# Reading a minibinder interface on a cyclic nucleotide-binding domain protein

The starting design is an 80-residue minibinder that lays two helices against a cyclic nucleotide-binding domain-containing protein from the Terrabacteria group. Every structure here, and every call on whether binding rises, falls or holds, is computed rather than measured.

Target: MMRPELEVIIQAHPLFSGIEPRYISLMSEGAWETHFAADTYVFRTGESATHFYLIRSGMVALEIHAPSEGALKIDTIEAGGVLGWSWLFSPYRWHFDARAVITTHAIALDGSFLRVQAQKDHHFGYELMKRFTQILIERLQATRLQLLDIYQPQREGLR

Starting binder: SEEEEQFKRIIKWFDEQQRFLKEVLEPFESSEDSDGGKDEEENYKILMKVLQDIFDSLMDKTDRVENKDVLRHLLRIIIV

Structure prediction before any mutation:
Amino acid sequence: MMRPELEVIIQAHPLFSGIEPRYISLMSEGAWETHFAADTYVFRTGESATHFYLIRSGMVALEIHAPSEGALKIDTIEAGGVLGWSWLFSPYRWHFDARAVITTHAIALDGSFLRVQAQKDHHFGYELMKRFTQILIERLQATRLQLLDIYQPQREGLR
Amino acid sequence: SEEEEQFKRIIKWFDEQQRFLKEVLEPFESSEDSDGGKDEEENYKILMKVLQDIFDSLMDKTDRVENKDVLRHLLRIIIV
């Protein structure tokens, strides 16, 4: 895929809404198109987390092996989803398995490259982390509600 | 019960993190009095530290939780 086509795809992704065009170009320097055949792994637990992915089509299952339960399905990611947080946080290793359930097409972004650029340009780092932080806030709110449903099956009262 | 107490501690932790994250983000959103690059560098590093601490805390909680539904929901937070 040509570099200008990658820029259009990245620019259109909701995660990067409103980000300056120069940063779209910068992120595209460390980006490429990739695909995964059905029933193959995007990454495995313990592997170095050096990339993250914008899912364009297909489906990725997120799994963890619990000592007493075997494989536990955490979630699935489909078109428009973002796969991978572990590249942001020490020790930069995946904590779950990601398996393409069906043929999956994605844009890979080089997280190691982006970390270096964020350290060189703290405005870029701030813009990037602000977006991830807002997602985290939304996830905390949603998970809080889900946990209330699990422990309080009576949905008659206030939360 | 023991499970009920664990649930209450987790909910309290969520409330504390949500409030803390909003407080940390407030200076970034109110950039009127920025001191230039030094303030941006310091604020970026603080944000990264806070996010790292939340990530570490989530991973610690997942090691302690036996309920599979609770575990699954906690892990969803770190998956974007």

The binder's long first helix follows a helical stretch of the target, putting Phe7, Ile11 and Phe14 against target residues from Leu140 to Tyr151. Further along, binder Tyr44, Leu47, Met48 and Leu51 gather around target Met129, and binder Phe55 meets target Phe89 and His95. The second helix lies between the target's helical stretch and the strands carrying its Ile64 and Ile74.

Each design mutates the incumbent, meaning the best binder so far. Mutated residues are always the binder's.

## The patch around target Tyr126, Met129 and Phe89

Design 1 models Glu3 to Asp with Leu47 to Tyr, and the pair appears to enhance predicted binding. Position 3 only grazes the target either way. Leu47 touches just target Met129, whereas the larger tyrosine also reaches Tyr126, Lys130 and Thr133. That broader coverage may explain the gain, though neither mutation is tested alone. This becomes the incumbent.

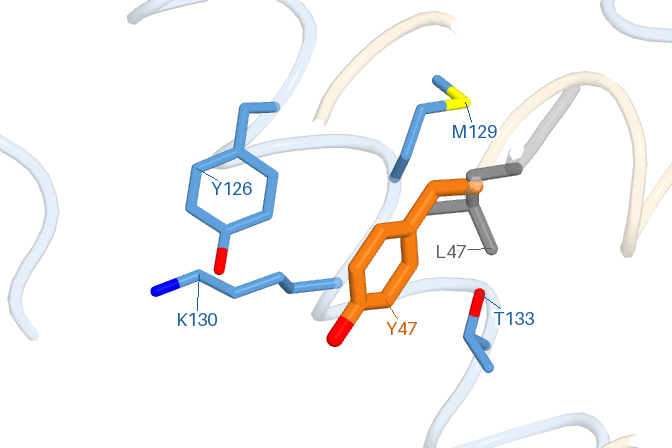
Leu47 to Tyr, with the old side chain gray, the new one orange, and target Tyr126, Met129, Lys130 and Thr133 blue. Only one of the repeated predictions is pictured each time, with dashes for its possible hydrogen bonds; the description keeps to bonds found in a majority of the models.

Think of design 2, with Asp15 to Glu, Tyr47 back to Leu, Met48 to Phe and His73 to Ala, as a predicted upgrade to binding. Phe48 keeps target Met129 and adds Phe89, a plausible aromatic pairing. Leu47 now reaches target Tyr126 and Lys130, so those contacts need no tyrosine. Glu15 loses the salt bridge to target Arg144, and Ala73 keeps target Leu147 but drops Gln146. The credit cannot be divided, and all four carry forward.

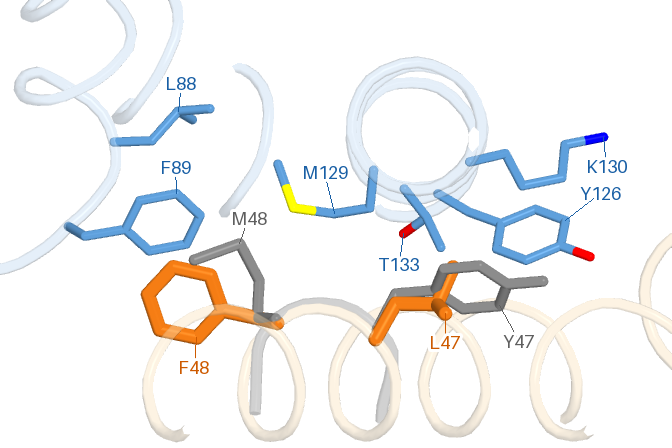
Tyr47 to Leu and Met48 to Phe beside target Phe89, Tyr126 and Met129.

If I had to sum up design 3, Phe28 to Met plus Met59 to Leu, the prediction in a word would be better. Met28 stays against target Tyr126 but loses a backbone hydrogen bond, while Leu59 inherits the contact with target His95. The benefit may be indirect, since binder Glu32 gains a hydrogen bond to target Tyr126 and a salt bridge to Lys130. This is the new incumbent.

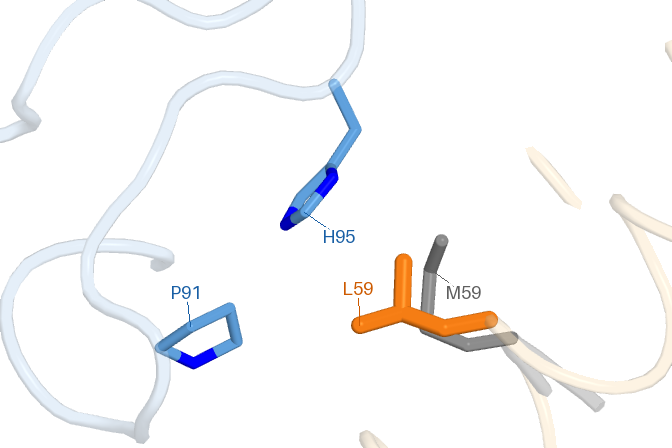
Met59 to Leu beside target Pro91 and His95.

## Target His122, Ile150 and the Trp85 to His95 surface

Flag on design 4, Glu41 to His with Asp69 to Gln: a large predicted affinity loss. His41 gives up the glutamate's contact with target His122, while Gln69, on the second helix, still touches target Ile150. The binder shifts, and its Phe14 leaves target Arg144. The cost may come from that wider movement, and the incumbent stays.

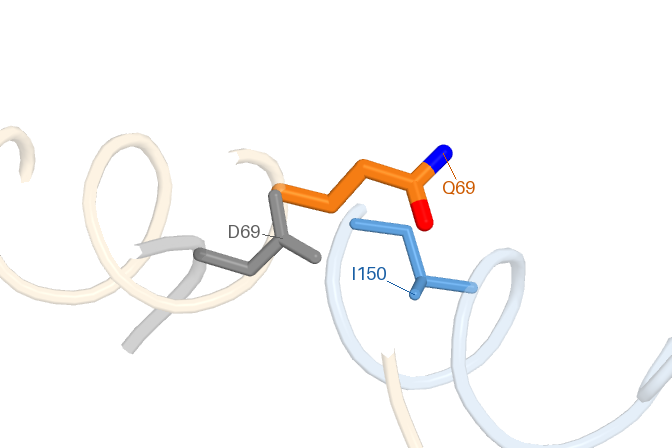
Asp69 to Gln beside target Ile150.

Design 5 models Gly37 to Arg with Phe55 to His, and predicted binding appears severely impaired. In the incumbent, Gly37 has no lasting target contact, while Phe55 nestles among target Trp85, Ser86, Phe89 and His95. A smaller, more polar ring may suit that aromatic pocket poorly, but the variant cannot be placed reliably enough to check. Neither mutation is kept.

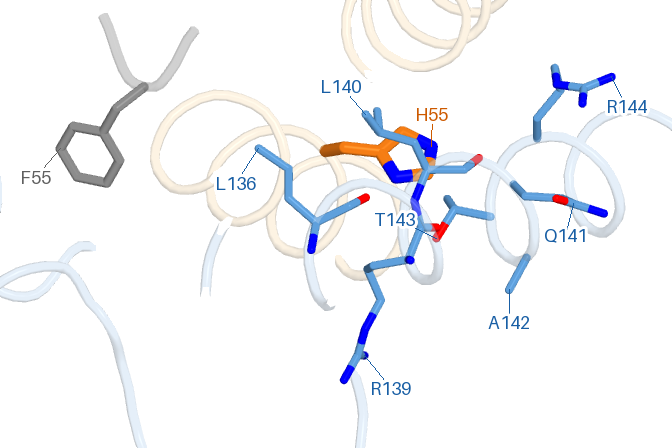
Phe55 to His, with the variant overlaid on the earlier pose and target Leu136, Arg139 and Leu140 drawn.

Think of design 6, Phe7 to Ile with Phe55 to His, as a steep downgrade in modeled binding. Ile7 keeps target Tyr151 but loses Leu147 and Ile150. His55 retains only target His95, losing Trp85, Ser86 and Phe89. Hydrophobic packing thins at both sites, so either could contribute, and the design is dropped.

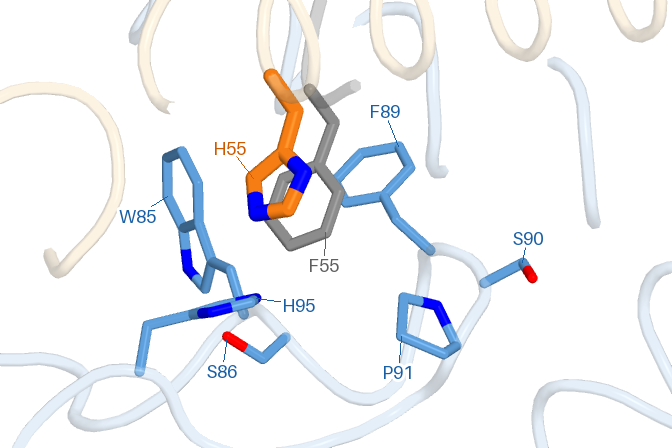
Phe55 to His among target Trp85, Ser86, Phe89 and His95.

Summing up design 7, Gln52 to Lys with Phe55 to His, the prediction is far worse. The incumbent's Gln52 rests on target Phe89 and hydrogen-bonds to Ser90, so both mutations affect the same surface. With no trustworthy placement, the new contacts are unknown, although His55 is the recurring suspect. The incumbent holds.

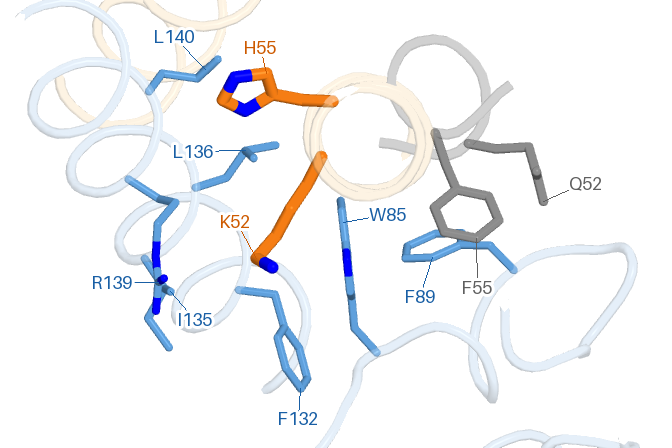
Gln52 to Lys and Phe55 to His, overlaid on the earlier pose, with target Trp85, Phe89, Phe132 and Leu136.

Flag on design 8, Tyr44 to Phe with Arg76 to Lys: a possible no-op for computed affinity. Phe44 keeps target His122, Gly125, Tyr126 and Met129 and adds Ala118 and Gln119, suggesting that the hydroxyl is dispensable. Lys76 preserves the positive charge and the hydrogen bond to target Gln146. Neither is adopted.

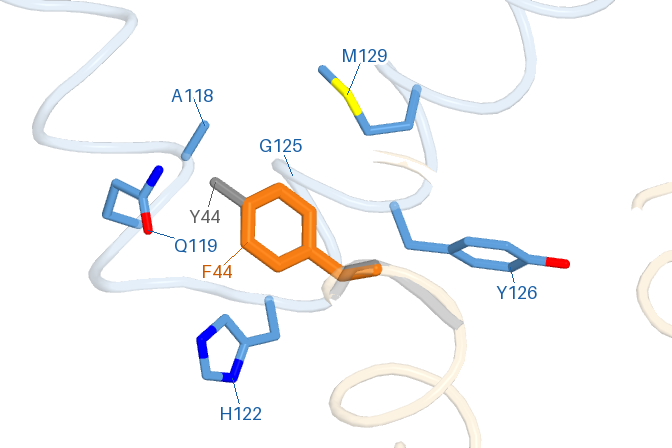
Tyr44 to Phe beside target His122, Tyr126 and Met129.

Design 9 models Leu21 to Val, Phe48 to Leu, Leu51 to Lys and Ile54 to Asn, and the set appears to weaken predicted binding drastically. The original side chains form a hydrophobic face over target Trp85, Phe89, Met129, Leu136 and Ile137. Shrinking two and making the others charged or polar probably spoils that face, but no dependable pose emerges to show how. All four are discarded.

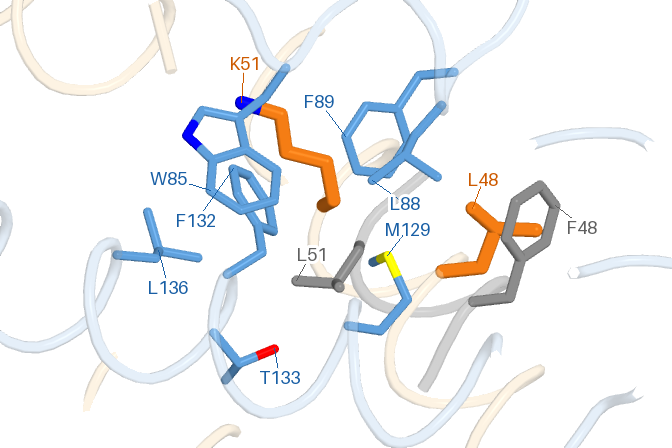
Leu51 to Lys and Phe48 to Leu with target Trp85, Phe89, Met129 and Leu136.

## Along both helices to the binder's tail

Think of design 10, Glu32 to Val with Lys68 to Arg, as neutral for predicted binding. Val32 loses the polar links to target Tyr126 and Lys130, and Arg68 trades a salt bridge with target Glu69 for contact with Leu72. These charge pairs seem to add little, perhaps because water competes for them, which weakens the Glu32 explanation for design 3. The incumbent remains.

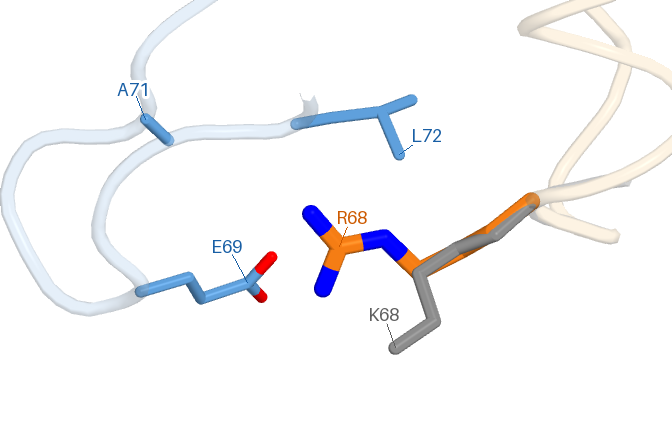
Lys68 to Arg near target Glu69, Ala71 and Leu72.

My summary of design 11, with Phe7 to Ile, Ile11 to Trp, Leu21 to Asn and Phe55 to His, is much worse predicted binding. Ile7 and Trp11 both miss target Leu147, Asn21 loses target Thr133 and Leu136, and His55 holds only target Phe89. Packing erodes along the first helix, so His55 may not be the only problem. Nothing carries forward.

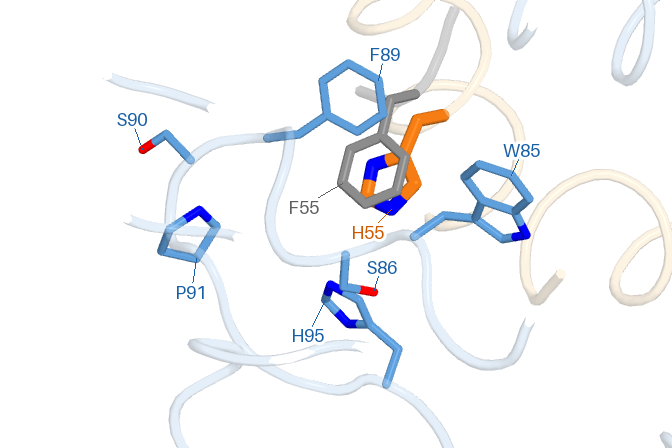
Phe55 to His with target Trp85, Phe89 and His95.

Flag on design 12, Asn43 to Asp with Val80 to Asn: little expected change in affinity. Asp43 still lies against target Tyr126. The terminal Asn80 loses valine's backbone hydrogen bond to target Trp85 and its packing with Ile135 and Arg139, leaving only glancing contacts. The chain end seems forgiving, for reasons the contacts do not reveal. The incumbent stands.

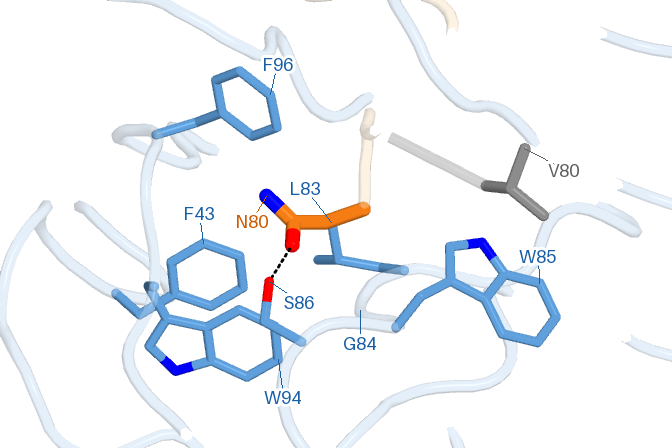
Val80 to Asn, with the old binder overlaid on the new pose, near target Gly84, Trp85 and Phe96.

Design 13 models Glu29 to Lys with Glu32 to Leu, and predicted binding appears essentially unaffected. Both glutamates contact target Lys130 in the incumbent. Afterward, Lys29 merely brushes target Gln134, and Leu32 has no stable partner. This acidic stretch of the first helix again looks optional, and the pair is not kept.

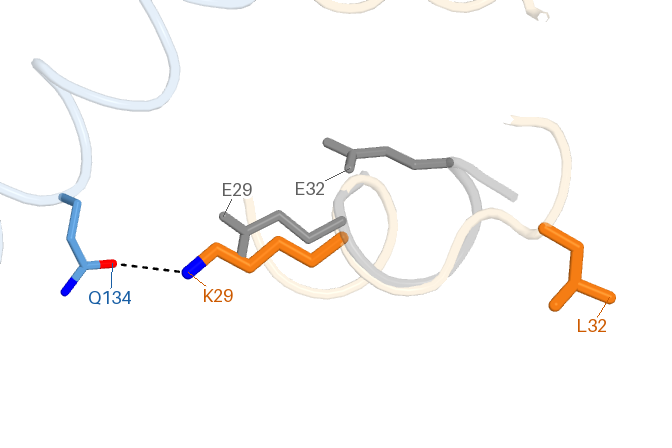
Glu29 to Lys and Glu32 to Leu, with the old binder overlaid on the new pose, near target Gln134.

Think of design 14, with Phe7 to Ile, Gln52 to Lys, Asp69 to Ile and Arg72 to Met, as a wash for modeled binding. Ile7 and Ile69 touch target Tyr151, Lys52 keeps target Phe89 without the Ser90 hydrogen bonds, and Met72 stays on target Ile74. The incumbent is unchanged, but the comparison is useful. Ile7 and Lys52 are tolerated here with Phe55 intact, which points to His55 as the likely cause in designs 6 and 7.

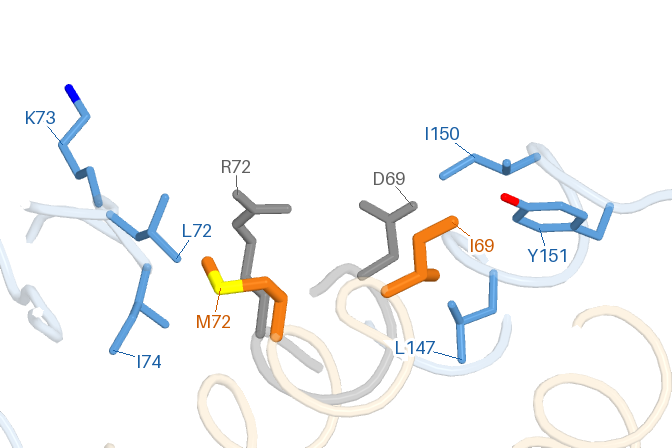
Asp69 to Ile and Arg72 to Met with target Ile74, Ile150 and Tyr151.

For design 15, Lys22 to Arg with Phe48 to Tyr, my one-word reading of the prediction is neutral. Arg22 keeps target Ile137 and adds a hydrogen bond to Gln141. Tyr48 keeps target Phe89 and Met129 and bonds to the backbone of Leu88. New hydrogen bonds may only repay the cost of taking polar groups out of water. Neither mutation is retained.

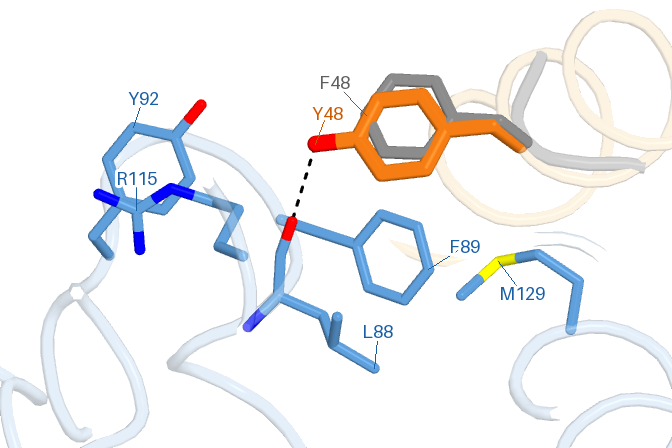
Phe48 to Tyr beside target Leu88, Phe89 and Met129.

## The target's Leu140 to Tyr151 stretch and nearby strand

Flag on design 16, with Lys8 to Gln, Glu15 to Ala, Lys22 to Gly and Ala73 to Glu: a predicted affinity loss. Gln8 and Gly22 only skim target Tyr151 and Ile137, respectively, while Ala15 settles against target Arg144. Glu73 brings a charge up to target Thr143, Gln146 and the hydrophobic Leu147. That charge could be costly, as could glycine in a helix. The set is rejected.

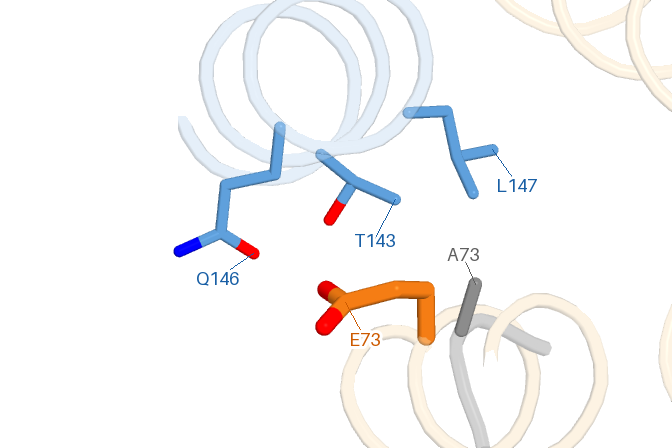
Ala73 to Glu beside target Thr143, Gln146 and Leu147.

Design 17 models Ile10 to Met with Arg72 to Ile, and it appears to leave predicted binding about where it is. Met10 makes fuller contact with target Leu147. Ile72 loses a hydrogen bond to the backbone of target Lys73 but still covers Ile74. As with Met72, nonpolar contact seems sufficient there. The incumbent stays.

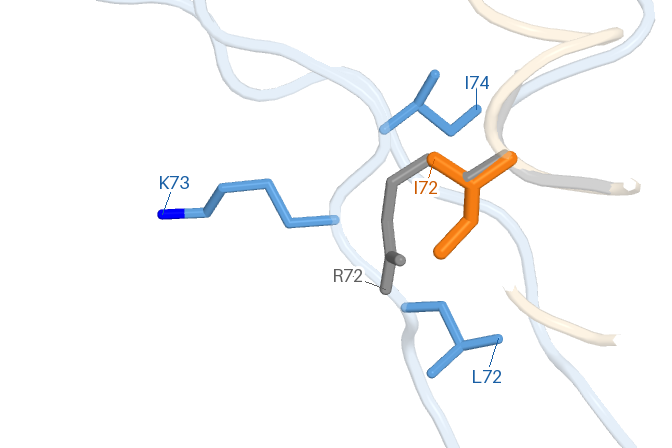
Arg72 to Ile beside target Leu72, Lys73 and Ile74.

Think of design 18, with Phe7 to Leu, Phe14 to Trp, Glu15 to Ser and Ile78 to Pro, as a downgrade in computed binding. Leu7 keeps only target Tyr151. The bulkier Trp14 loses target Arg144, although Ser15 hydrogen-bonds to it. Pro78 retains the backbone bond to target Trp85, yet binder Leu51 and Phe55 both lose that tryptophan, as they also do in design 16. Looser packing there may matter, and the design is set aside.

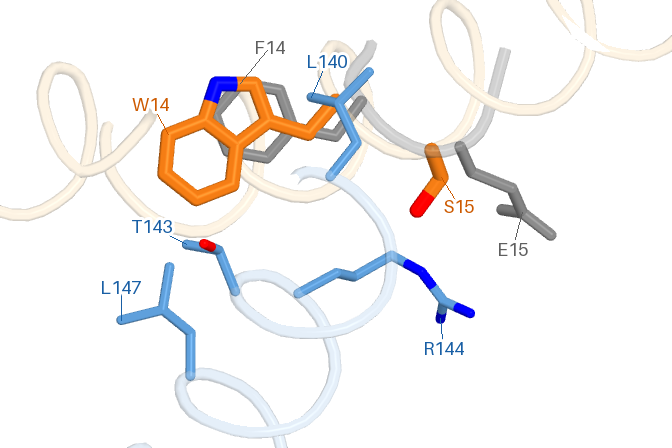
Phe14 to Trp and Glu15 to Ser with target Leu140, Thr143, Arg144 and Leu147.

If I had to sum up design 19, Phe7 to Trp with Lys68 to Glu, the predicted effect would be neutral. Trp7 keeps target Tyr151 and exchanges Leu147 and Ile150 for Gln152. Glu68 leaves target Glu69 for Leu72, so even a charge reversal seems tolerable at this position. The incumbent is kept.

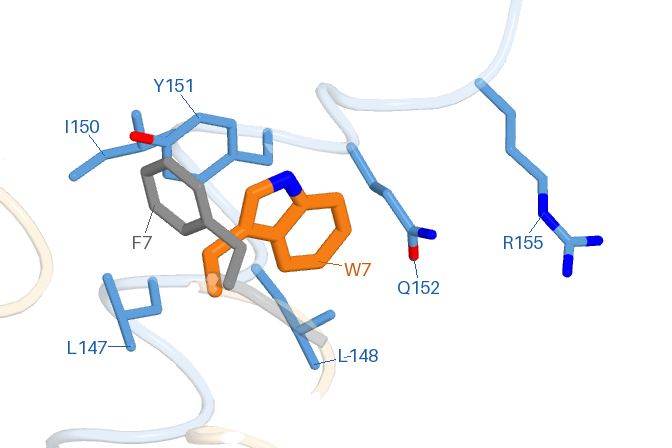
Phe7 to Trp with target Leu147, Ile150, Tyr151 and Gln152.

## The whole interface

The best overall is design 3, which is predicted to bind far better than the start. It carries Glu3 to Asp, Asp15 to Glu, Phe28 to Met, Met48 to Phe, Met59 to Leu and His73 to Ala.

Final binder: SEDEEQFKRIIKWFEEQQRFLKEVLEPMESSEDSDGGKDEEENYKILFKVLQDIFDSLLDKTDRVENKDVLRALLRIIIV

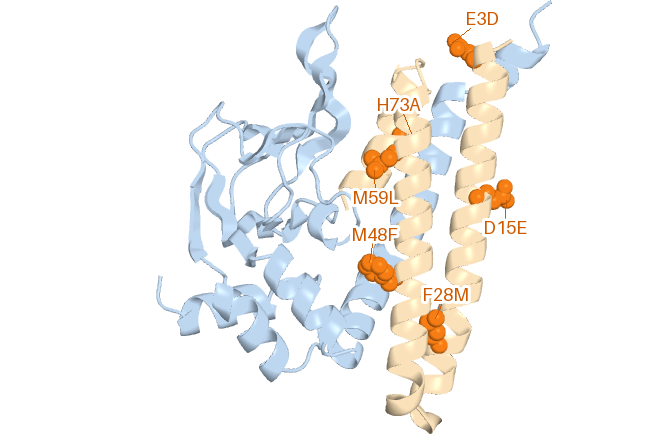
The final complex, with the target pale blue, the binder pale orange and side chains that differ from the start as orange spheres.

The predictions favor a continuous hydrophobic face on the binder. The strongest case is for Phe55 against target Trp85, Phe89 and His95: every design with histidine there fares far worse, although that mutation never appears alone. Nearby, the favored binder has phenylalanine or tyrosine at 44 and 48 around target Met129, supported by aliphatic side chains at its positions 21, 47, 51 and 54. Binder Ile11, Phe14 and a small Ala73 cover target Leu147, though the evidence for each comes from grouped mutations.

Binder positions 7, 29, 32, 52, 68, 72 and 80 look more permissive, and neither the peripheral salt bridges nor extra hydrogen bonds show a clear predicted benefit. The predictions argue against polar or charged replacements on the hydrophobic face and against loosening the packing around target Trp85. More tentatively, they disfavor introducing glycine or proline into the helices, and combining His41 with Gln69 on the binder.